Nanobody substitutions against a bacterial GIY-YIG domain protein

The target was a bacterial protein containing a GIY-YIG domain, a fold common among nucleases.

Target sequence: MNEAILYILYSPLHKAIKIGISDISGRRFASHRTKGWILIKYWHFFERDKARQVESIVLNTLRQRHGHFLDKADMPQNGYTETFDASKITRRALIRMVNKAIKES

Starting nanobody (VHH) sequence: QVQLVETGGGLVQAGGSLRLSCAASGNTFGIFRMGWYRQAPGKQRELVAAILPDGSTYYADSVQGRFTISRDNAKNAVYLQMNSLTPEDTAVYFCNAAQIDENEGPRIYIYWGQGTQVTVSS

Computed backbone of the complex, before any changes:
């Protein structure tokens, strides 16, 4: 069983918002939690490939419009290429993008 | 801290039915998925069925159409109705829950029951 959680996180330190995927072991959450990332919203998927498809749709849209926000030096854990300036995209807009991508997948 | 208690296992003849129950107690806030796994002798534990808070369900191919998972949110309980049982369904059945806990930062916890034996005789 390849369950997954797609999640949205916010960093008060970096003023950044990100999207990511974790298996249900929570290892990716633990890495981000210890660096001060706050969970905004999550979606459960019974199949990881479906979560990856949704994430890819959203990331492609965001990267075309905004590029990534944090560099490796700013965010030494993985996932810095999936970060975006929170002043330029709101949590509500990102949630809407995810929900739209879920309906279209 | 979540405790899971399974009941309803036992011995049944092939073609028969059983209903398993699992009650969750303790701090159940943030449970985002409950399910049933089973483990037959000499085999790996496998997911049988799962249910989300919104009622969405998953079934393994081997049980689709014969087993039904359901949920009582008020009691924090999950049920597995098992029909048309065959000897290949003989296993220990485990209740499982996955929980997100926001109070210590985002973290996922996995809980297991102790298991209940289901034996299907020919």
């Amino acid at each position: 069983m390849n369950e997954a959680i797609l999640y949205i996180l916010y960093s008060p330190l970096h003023k950044a918002i990100k999207i990511g995927i974790s298996d249900i072991s929570g290892r990716r959450f633990a890495s981000h939690r210890t660096k001060g990332w706050i969970l905004i919203k999550y979606w459960h998927f019974f199949e990881r490939d479906k979560a990856r498809q949704v994430e890819s749709i959203v990331l492609n849209t965001l990267r075309q419009r905004h590029g990534h926000f944090l560099d490796k030096a700013d965010m030494p854990q993985n996932g810095y290429t999936e970060t975006f300036d929170a002043s330029k995209i709101t949590r509500r807009a990102l949630i809407r993008m995810v929900n739209k991508a879920i309906k279209e997948s | 801290q979540v405790q899971l208690v399974e009941t309803g296992g036992g011995l049944v003849q092939a073609g028969g039915s059983l209903r398993l129950s699992c009650a969750a107690s303790g701090n159940t806030f943030g449970i985002f998925r409950m399910g049933w796994y089973r483990q037959a002798p000499g085999k790996q534990r496998e997911l049988v069925a799962a249910i989300l808070p919104d009622g969405s369900t998953y079934y393994a191919d081997s049980v689709q159409g014969r087993f039904t998972i359901s949920r009582d949110n008020a009691k924090n309980a999950v049920y597995l109705q098992m029909n048309s049982l065959t000897p290949e369904d003989t296993a220990v059945y485990f209740c499982n829950a996955a929980q997100i806990d926001e109070n210590e930062g985002p973290r996922i916890y996995i809980y297991w029951g102790q298991g209940t034996q289901v034996t299907v005789s020919s």

The site combined strand residues such as Ile5, Leu39, Tyr42 and His44 with helical Phe29 and the loop residues Met1, Glu3, Ile24 and Phe46. The binder's CDR1 lay against Glu3 and the hydrophobic patch around Ile5, CDR2 covered the Phe46 side, and CDR3 reached toward Phe29 and Leu39. Numbering is sequential along each chain and follows no antibody scheme.

All structures and binding outcomes here were computed, with no measurements behind them. Each variant was built on and compared with the best design so far, called the template.

With aspartate 101 to serine in place, predicted binding was stronger than for the starting design. Neither residue made steady contact with the target from this CDR3 position, so the contacts did not explain the gain. Removing a charge may have affected the loop's shape or electrostatics. The variant became the template.

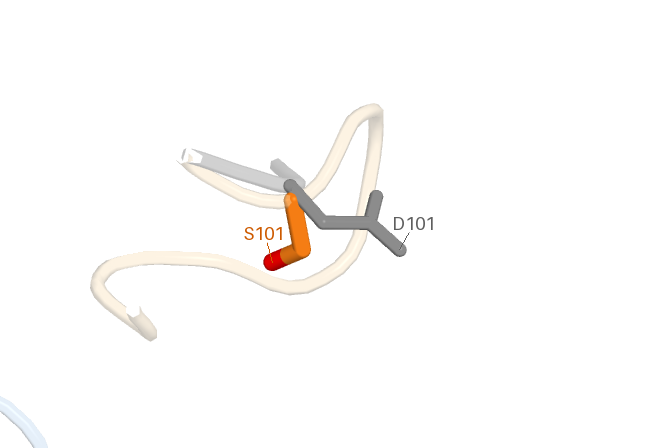
Aspartate 101 to serine, with the old side chain in gray and the new in orange; target residues, blue in other close-ups, are too distant to appear. Each close-up shows one of several predicted models, with close polar atoms joined by dashes; some don't hold up in repeat predictions, and the text doesn't count them.

Relative to the template, glutamate 104 to proline gave a roughly equivalent binder in the prediction. Glu104 in CDR3 had made a backbone hydrogen bond to target Arg33, whereas proline had no lasting contact. That bond apparently mattered little, and the template was kept.

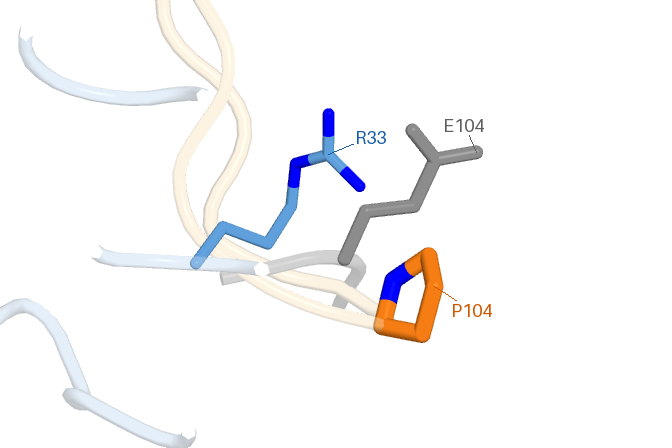
Glutamate 104 to proline, beside target Arg33.

Combining phenylalanine 32 to aspartate with leucine 52 to phenylalanine severely compromised predicted affinity. Phe32 in CDR1 had nestled among target Ile5, Ile24, Tyr42 and His44, while Leu52 in CDR2 lay against target His44 and Phe46. The variant could not be placed reliably on the target and was dropped. A carboxylate in a hydrophobic patch was a plausible cause, although the larger ring at 52 may also have interfered.

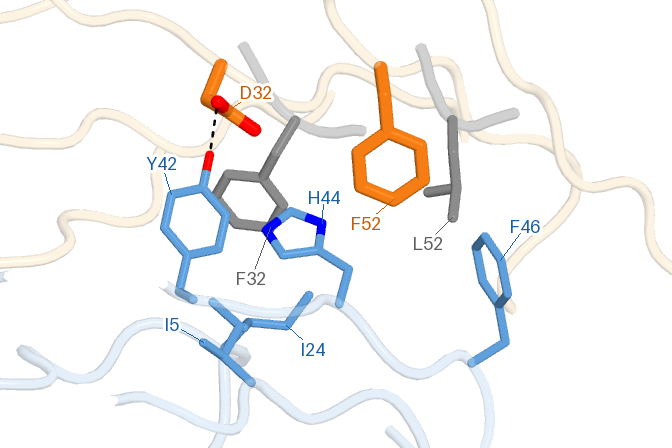
Phenylalanine 32 to aspartate and leucine 52 to phenylalanine, with target Ile5, Ile24, Tyr42, His44 and Phe46.

Phenylalanine 32 to leucine, proline 106 to serine and isoleucine 110 to leucine were together predicted to be highly detrimental to binding. Leu32 held none of the ring's contacts. In CDR3, Ser106 kept target Phe29 but lost target Leu9 and Arg33, and Leu110 still met target Ile24. New framework contacts with target Met1 and Glu3 did not compensate. Hydrophobicity alone seemed insufficient at 32, though that substitution was not isolated.

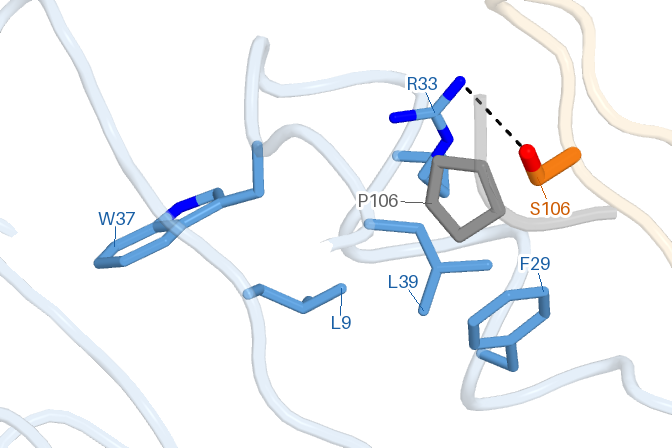
Proline 106 to serine, with target Leu9, Phe29, Arg33, Trp37 and Leu39.

Leucine 52 to isoleucine with arginine 107 to glutamate strengthened modelled binding. Ile52 kept target His44 but let go of Phe46. In CDR3, Arg107 had sat near the like charge of target Arg33, whereas Glu107 only grazed target Arg27 and Phe29. Since little packing was gained, relief of charge repulsion was a reasonable explanation, though either substitution could have contributed. Both entered the template.

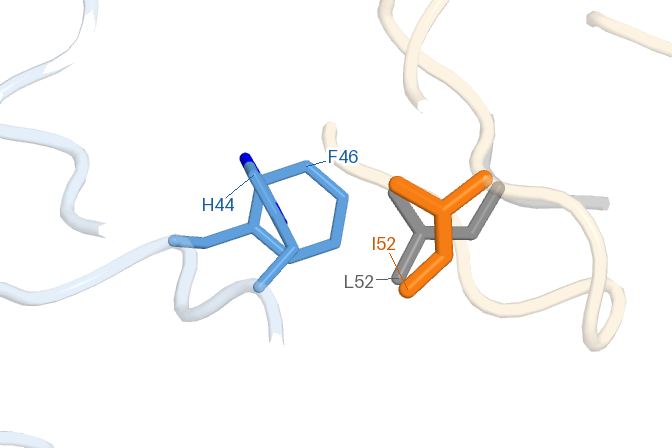
Leucine 52 to isoleucine, with target His44 and Phe46.

For proline 106 to valine, predicted binding was down. Valine retained target Phe29 and Leu39 and exchanged Leu9 for Thr34, to which it also made a backbone hydrogen bond. However, binder Ile100 came away from target Phe29. Proline's ring may have held CDR3 in a shape that helped nearby side chains pack, and it stayed in the template.

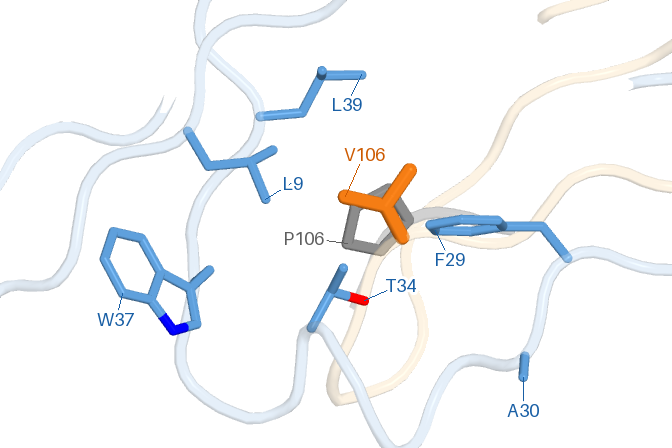
Proline 106 to valine, with target Leu9, Phe29, Thr34 and Leu39.

With glutamate 102 to arginine and glutamate 107 to alanine in place, computed binding was about the same as the template's. Arg102 in CDR3 lay against target Leu39 and hydrogen-bonded to its backbone, as glutamate had, suggesting that either long polar side chain could serve. Ala107 only brushed target Phe29. The variant was not adopted.

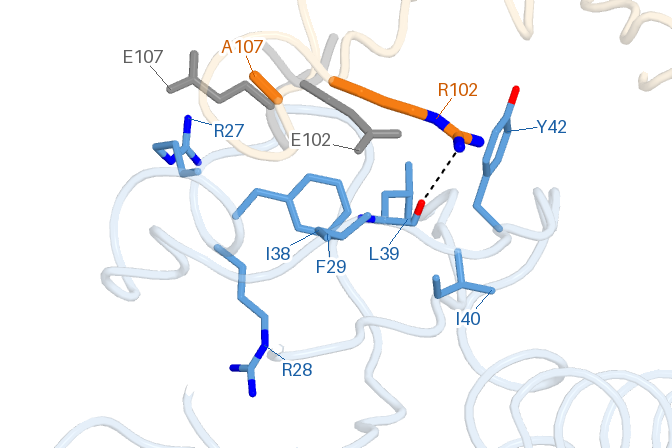
Glutamate 102 to arginine and glutamate 107 to alanine, with target residues including Arg27, Phe29 and Leu39.

Relative to the template, isoleucine 108 to proline made a far poorer predicted binder. Ile108 in CDR3 had contacted target Ile5, Ile24 and Phe29 and shared a backbone hydrogen bond with target Arg27. Proline kept only Ile24, and binder Ile100 and Pro106 also lost target Phe29. Its short reach, restricted backbone and missing amide hydrogen probably disrupted the loop's fit.

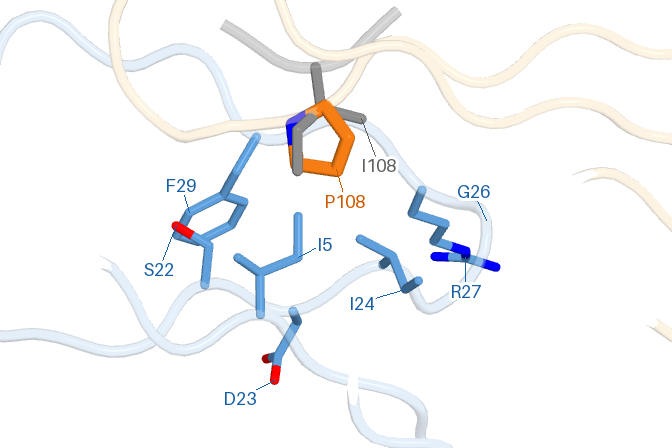
Isoleucine 108 to proline, with target residues including Ile5, Ile24, Arg27 and Phe29.

Proline 53 to serine, serine 56 to arginine and glutamate 102 to arginine together boosted predicted affinity. In CDR2, Ser56 had hardly reached target Phe46, but the longer Arg56 rested on that ring and hydrogen-bonded to the backbone of target His44. Binder Ile52 also gained Phe46. Position 53 made no steady contact before or after, and position 102 lost its hold on target Leu39. Arg56 offered the clearest explanation, though it was not tested alone. All three substitutions joined the template.

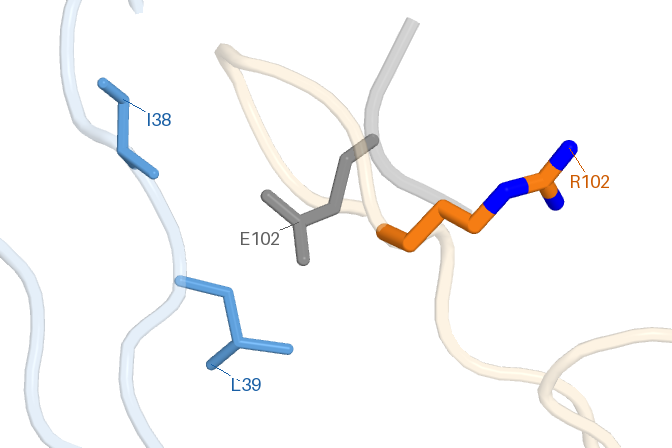
Glutamate 102 to arginine, with target Ile38 and Leu39.

Isoleucine 52 to leucine, glutamine 99 to arginine and glutamate 107 to alanine were expected to be strongly detrimental in combination. Leu52 kept target His44 and Phe46, position 99 in CDR3 remained without steady contact, and Ala107 gave up target Ala30. The binder as a whole shifted, however: its Phe32 left target Ile5, Ile24 and Tyr42, while its framework gained contacts with target Met1 and Glu3. Unseating Phe32 probably accounted for much of the loss.

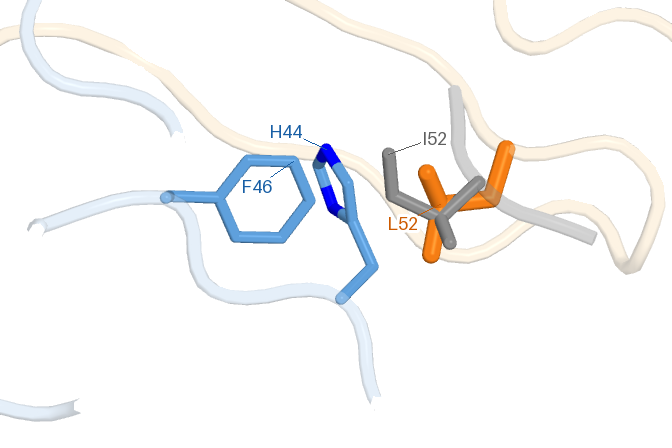
Isoleucine 52 to leucine, with target His44 and Phe46.

Isoleucine 52 to leucine, asparagine 103 to glycine and isoleucine 110 to leucine left modelled binding essentially unchanged. Leu52 preserved the packing against target His44 and Phe46. Positions 103 and 110 only skimmed the target before and after, near its Trp37 and Ile24 respectively, which may explain their tolerance. The template stood.

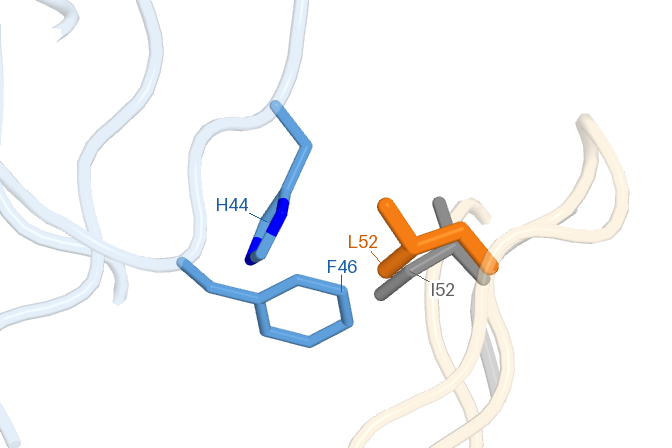
Isoleucine 52 to leucine, beside target His44 and Phe46.

For isoleucine 52 to leucine paired with glutamine 99 to arginine, predicted binding was sharply down. Leu52 kept the same partners and Arg99 found none, yet binder Phe32 again lost target Ile5, Ile24 and Tyr42. Because Leu52 had been tolerated in the preceding variant, Arg99 was the likelier cause. Its bulk or charge may have altered how the loops sat on the target.

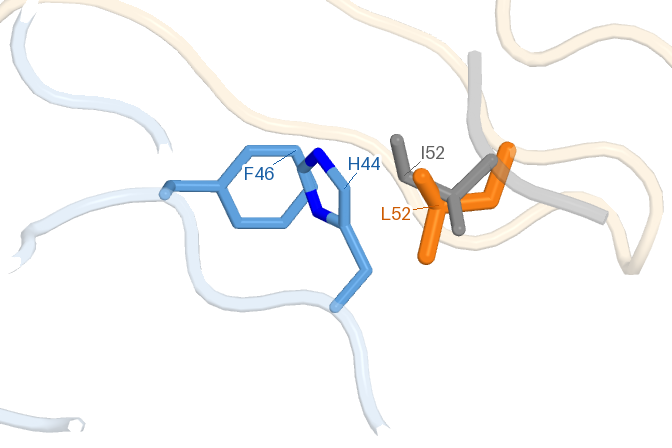
Isoleucine 52 to leucine, shown with His44 and Phe46 of the target.

With tyrosine 58 to phenylalanine and isoleucine 108 to glutamate in place, computed binding was far weaker than the template's. Phe58 in CDR2 met target Met1 and Phe46 just as tyrosine had. Glu108 lost target Ile5, Ile24 and Phe29, and binder Pro106 lost both target Phe29 and its hydrogen bond to target Thr34. This pointed to the charge at 108, a poor match for a nonpolar surface.

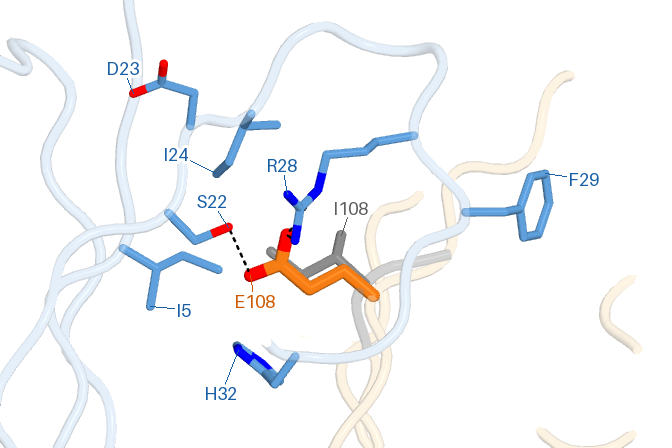
Isoleucine 108 to glutamate, with target residues including Ile5, Ile24 and Phe29.

Relative to the template, isoleucine 100 to leucine with proline 106 to isoleucine gave a much poorer binder in the prediction. Leu100 kept target Leu39 and Tyr42 but lost Phe29. Position 106 moved from target Phe29, Thr34 and Leu39 to Tyr7, with a backbone hydrogen bond to target His32. Binder Ile108 lost Phe29 too. Both substitutions were hydrophobic, so the fit around that ring appeared to depend on shape.

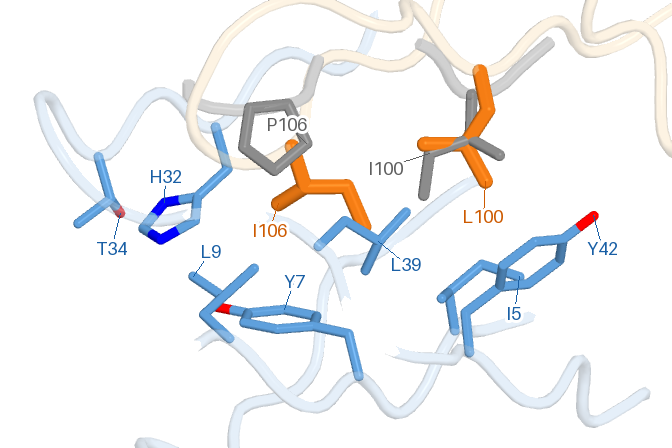
Isoleucine 100 to leucine and proline 106 to isoleucine, with target Tyr7, His32, Thr34, Leu39 and Tyr42.

Glycine 30 to leucine, isoleucine 100 to tyrosine and isoleucine 108 to glycine greatly reduced predicted affinity, and no trustworthy bound arrangement emerged. Gly30 in CDR1 had made no steady contact, but the isoleucines had together covered target Ile5, Ile24, Phe29, Leu39 and Tyr42. Removing one side chain and enlarging the other probably spoiled that fit, though the effects could not be separated.

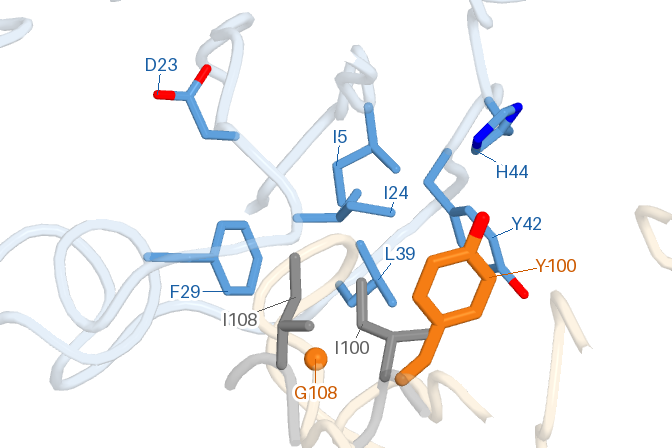
Isoleucine 100 to tyrosine and isoleucine 108 to glycine, overlaid on the template's pose, with target Ile5, Ile24, Phe29, Leu39 and Tyr42.

Glutamate 107 to alanine alone was predicted to be about neutral for binding. Packing against target Ala30 gave way to glancing contacts with target Phe29 and Arg33, while binder Glu104 and Pro106 exchanged partners. The negative charge thus seemed dispensable, consistent with the earlier gain having come from removing arginine. The template kept Glu107.

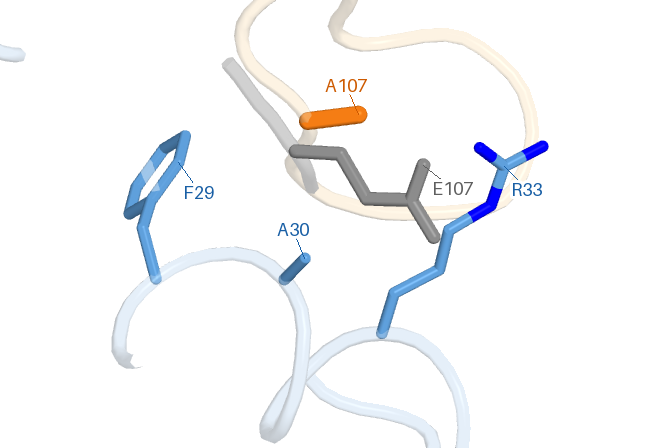
Glutamate 107 to alanine, with target Phe29, Ala30 and Arg33.

Arginine 33 to threonine in the binder drastically weakened modelled binding. This CDR1 arginine had formed a salt bridge with target Glu3 and rested against target Ile24. With threonine, the complex could not be modelled with confidence, presumably because a short, neutral side chain supplied neither the reach nor the charge.

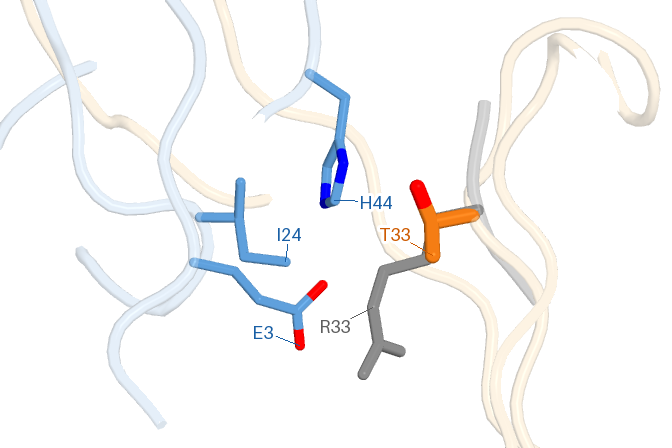
Binder arginine 33 to threonine, overlaid on the template's pose, with target Glu3, Ile24 and His44.

The best design overall carried leucine 52 to isoleucine, proline 53 to serine, serine 56 to arginine, aspartate 101 to serine, glutamate 102 to arginine and arginine 107 to glutamate. It was predicted to bind far better than the starting nanobody, with moderate confidence in the modelled interface.

Final sequence: QVQLVETGGGLVQAGGSLRLSCAASGNTFGIFRMGWYRQAPGKQRELVAAIISDGRTYYADSVQGRFTISRDNAKNAVYLQMNSLTPEDTAVYFCNAAQISRNEGPEIYIYWGQGTQVTVSS

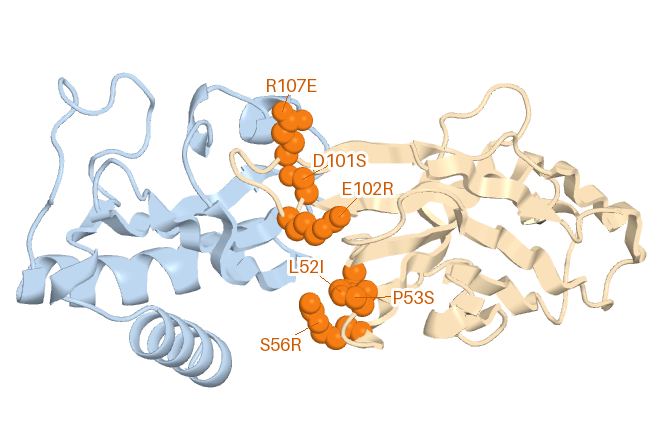
The final complex, with the target in pale blue, the binder in pale orange and side chains that differ from the start as orange spheres.

The predictions favored a closely fitted hydrophobic core: an aromatic ring at binder position 32 against target Ile5, Ile24, Tyr42 and His44, and binder Ile100, Pro106 and Ile108 gathered around target Phe29. Beside that core, they favored a long, positive side chain at binder position 33 to pair with target Glu3. On the target's His44 and Phe46 side, the better designs had isoleucine or leucine at 52, an aromatic ring at 58, and an arginine at 56 that reached the target backbone. Serine was preferred to aspartate at binder position 101, while 102, 103, 104 and 110 tolerated change.

The predictions argued against charged or shorter residues at binder positions 32 and 108, and against replacing the binder's Pro106 or Arg33. Less directly, they also disfavored arginine at 99, which accompanied displacement of Phe32, and at 107, where it faced the target's own Arg33.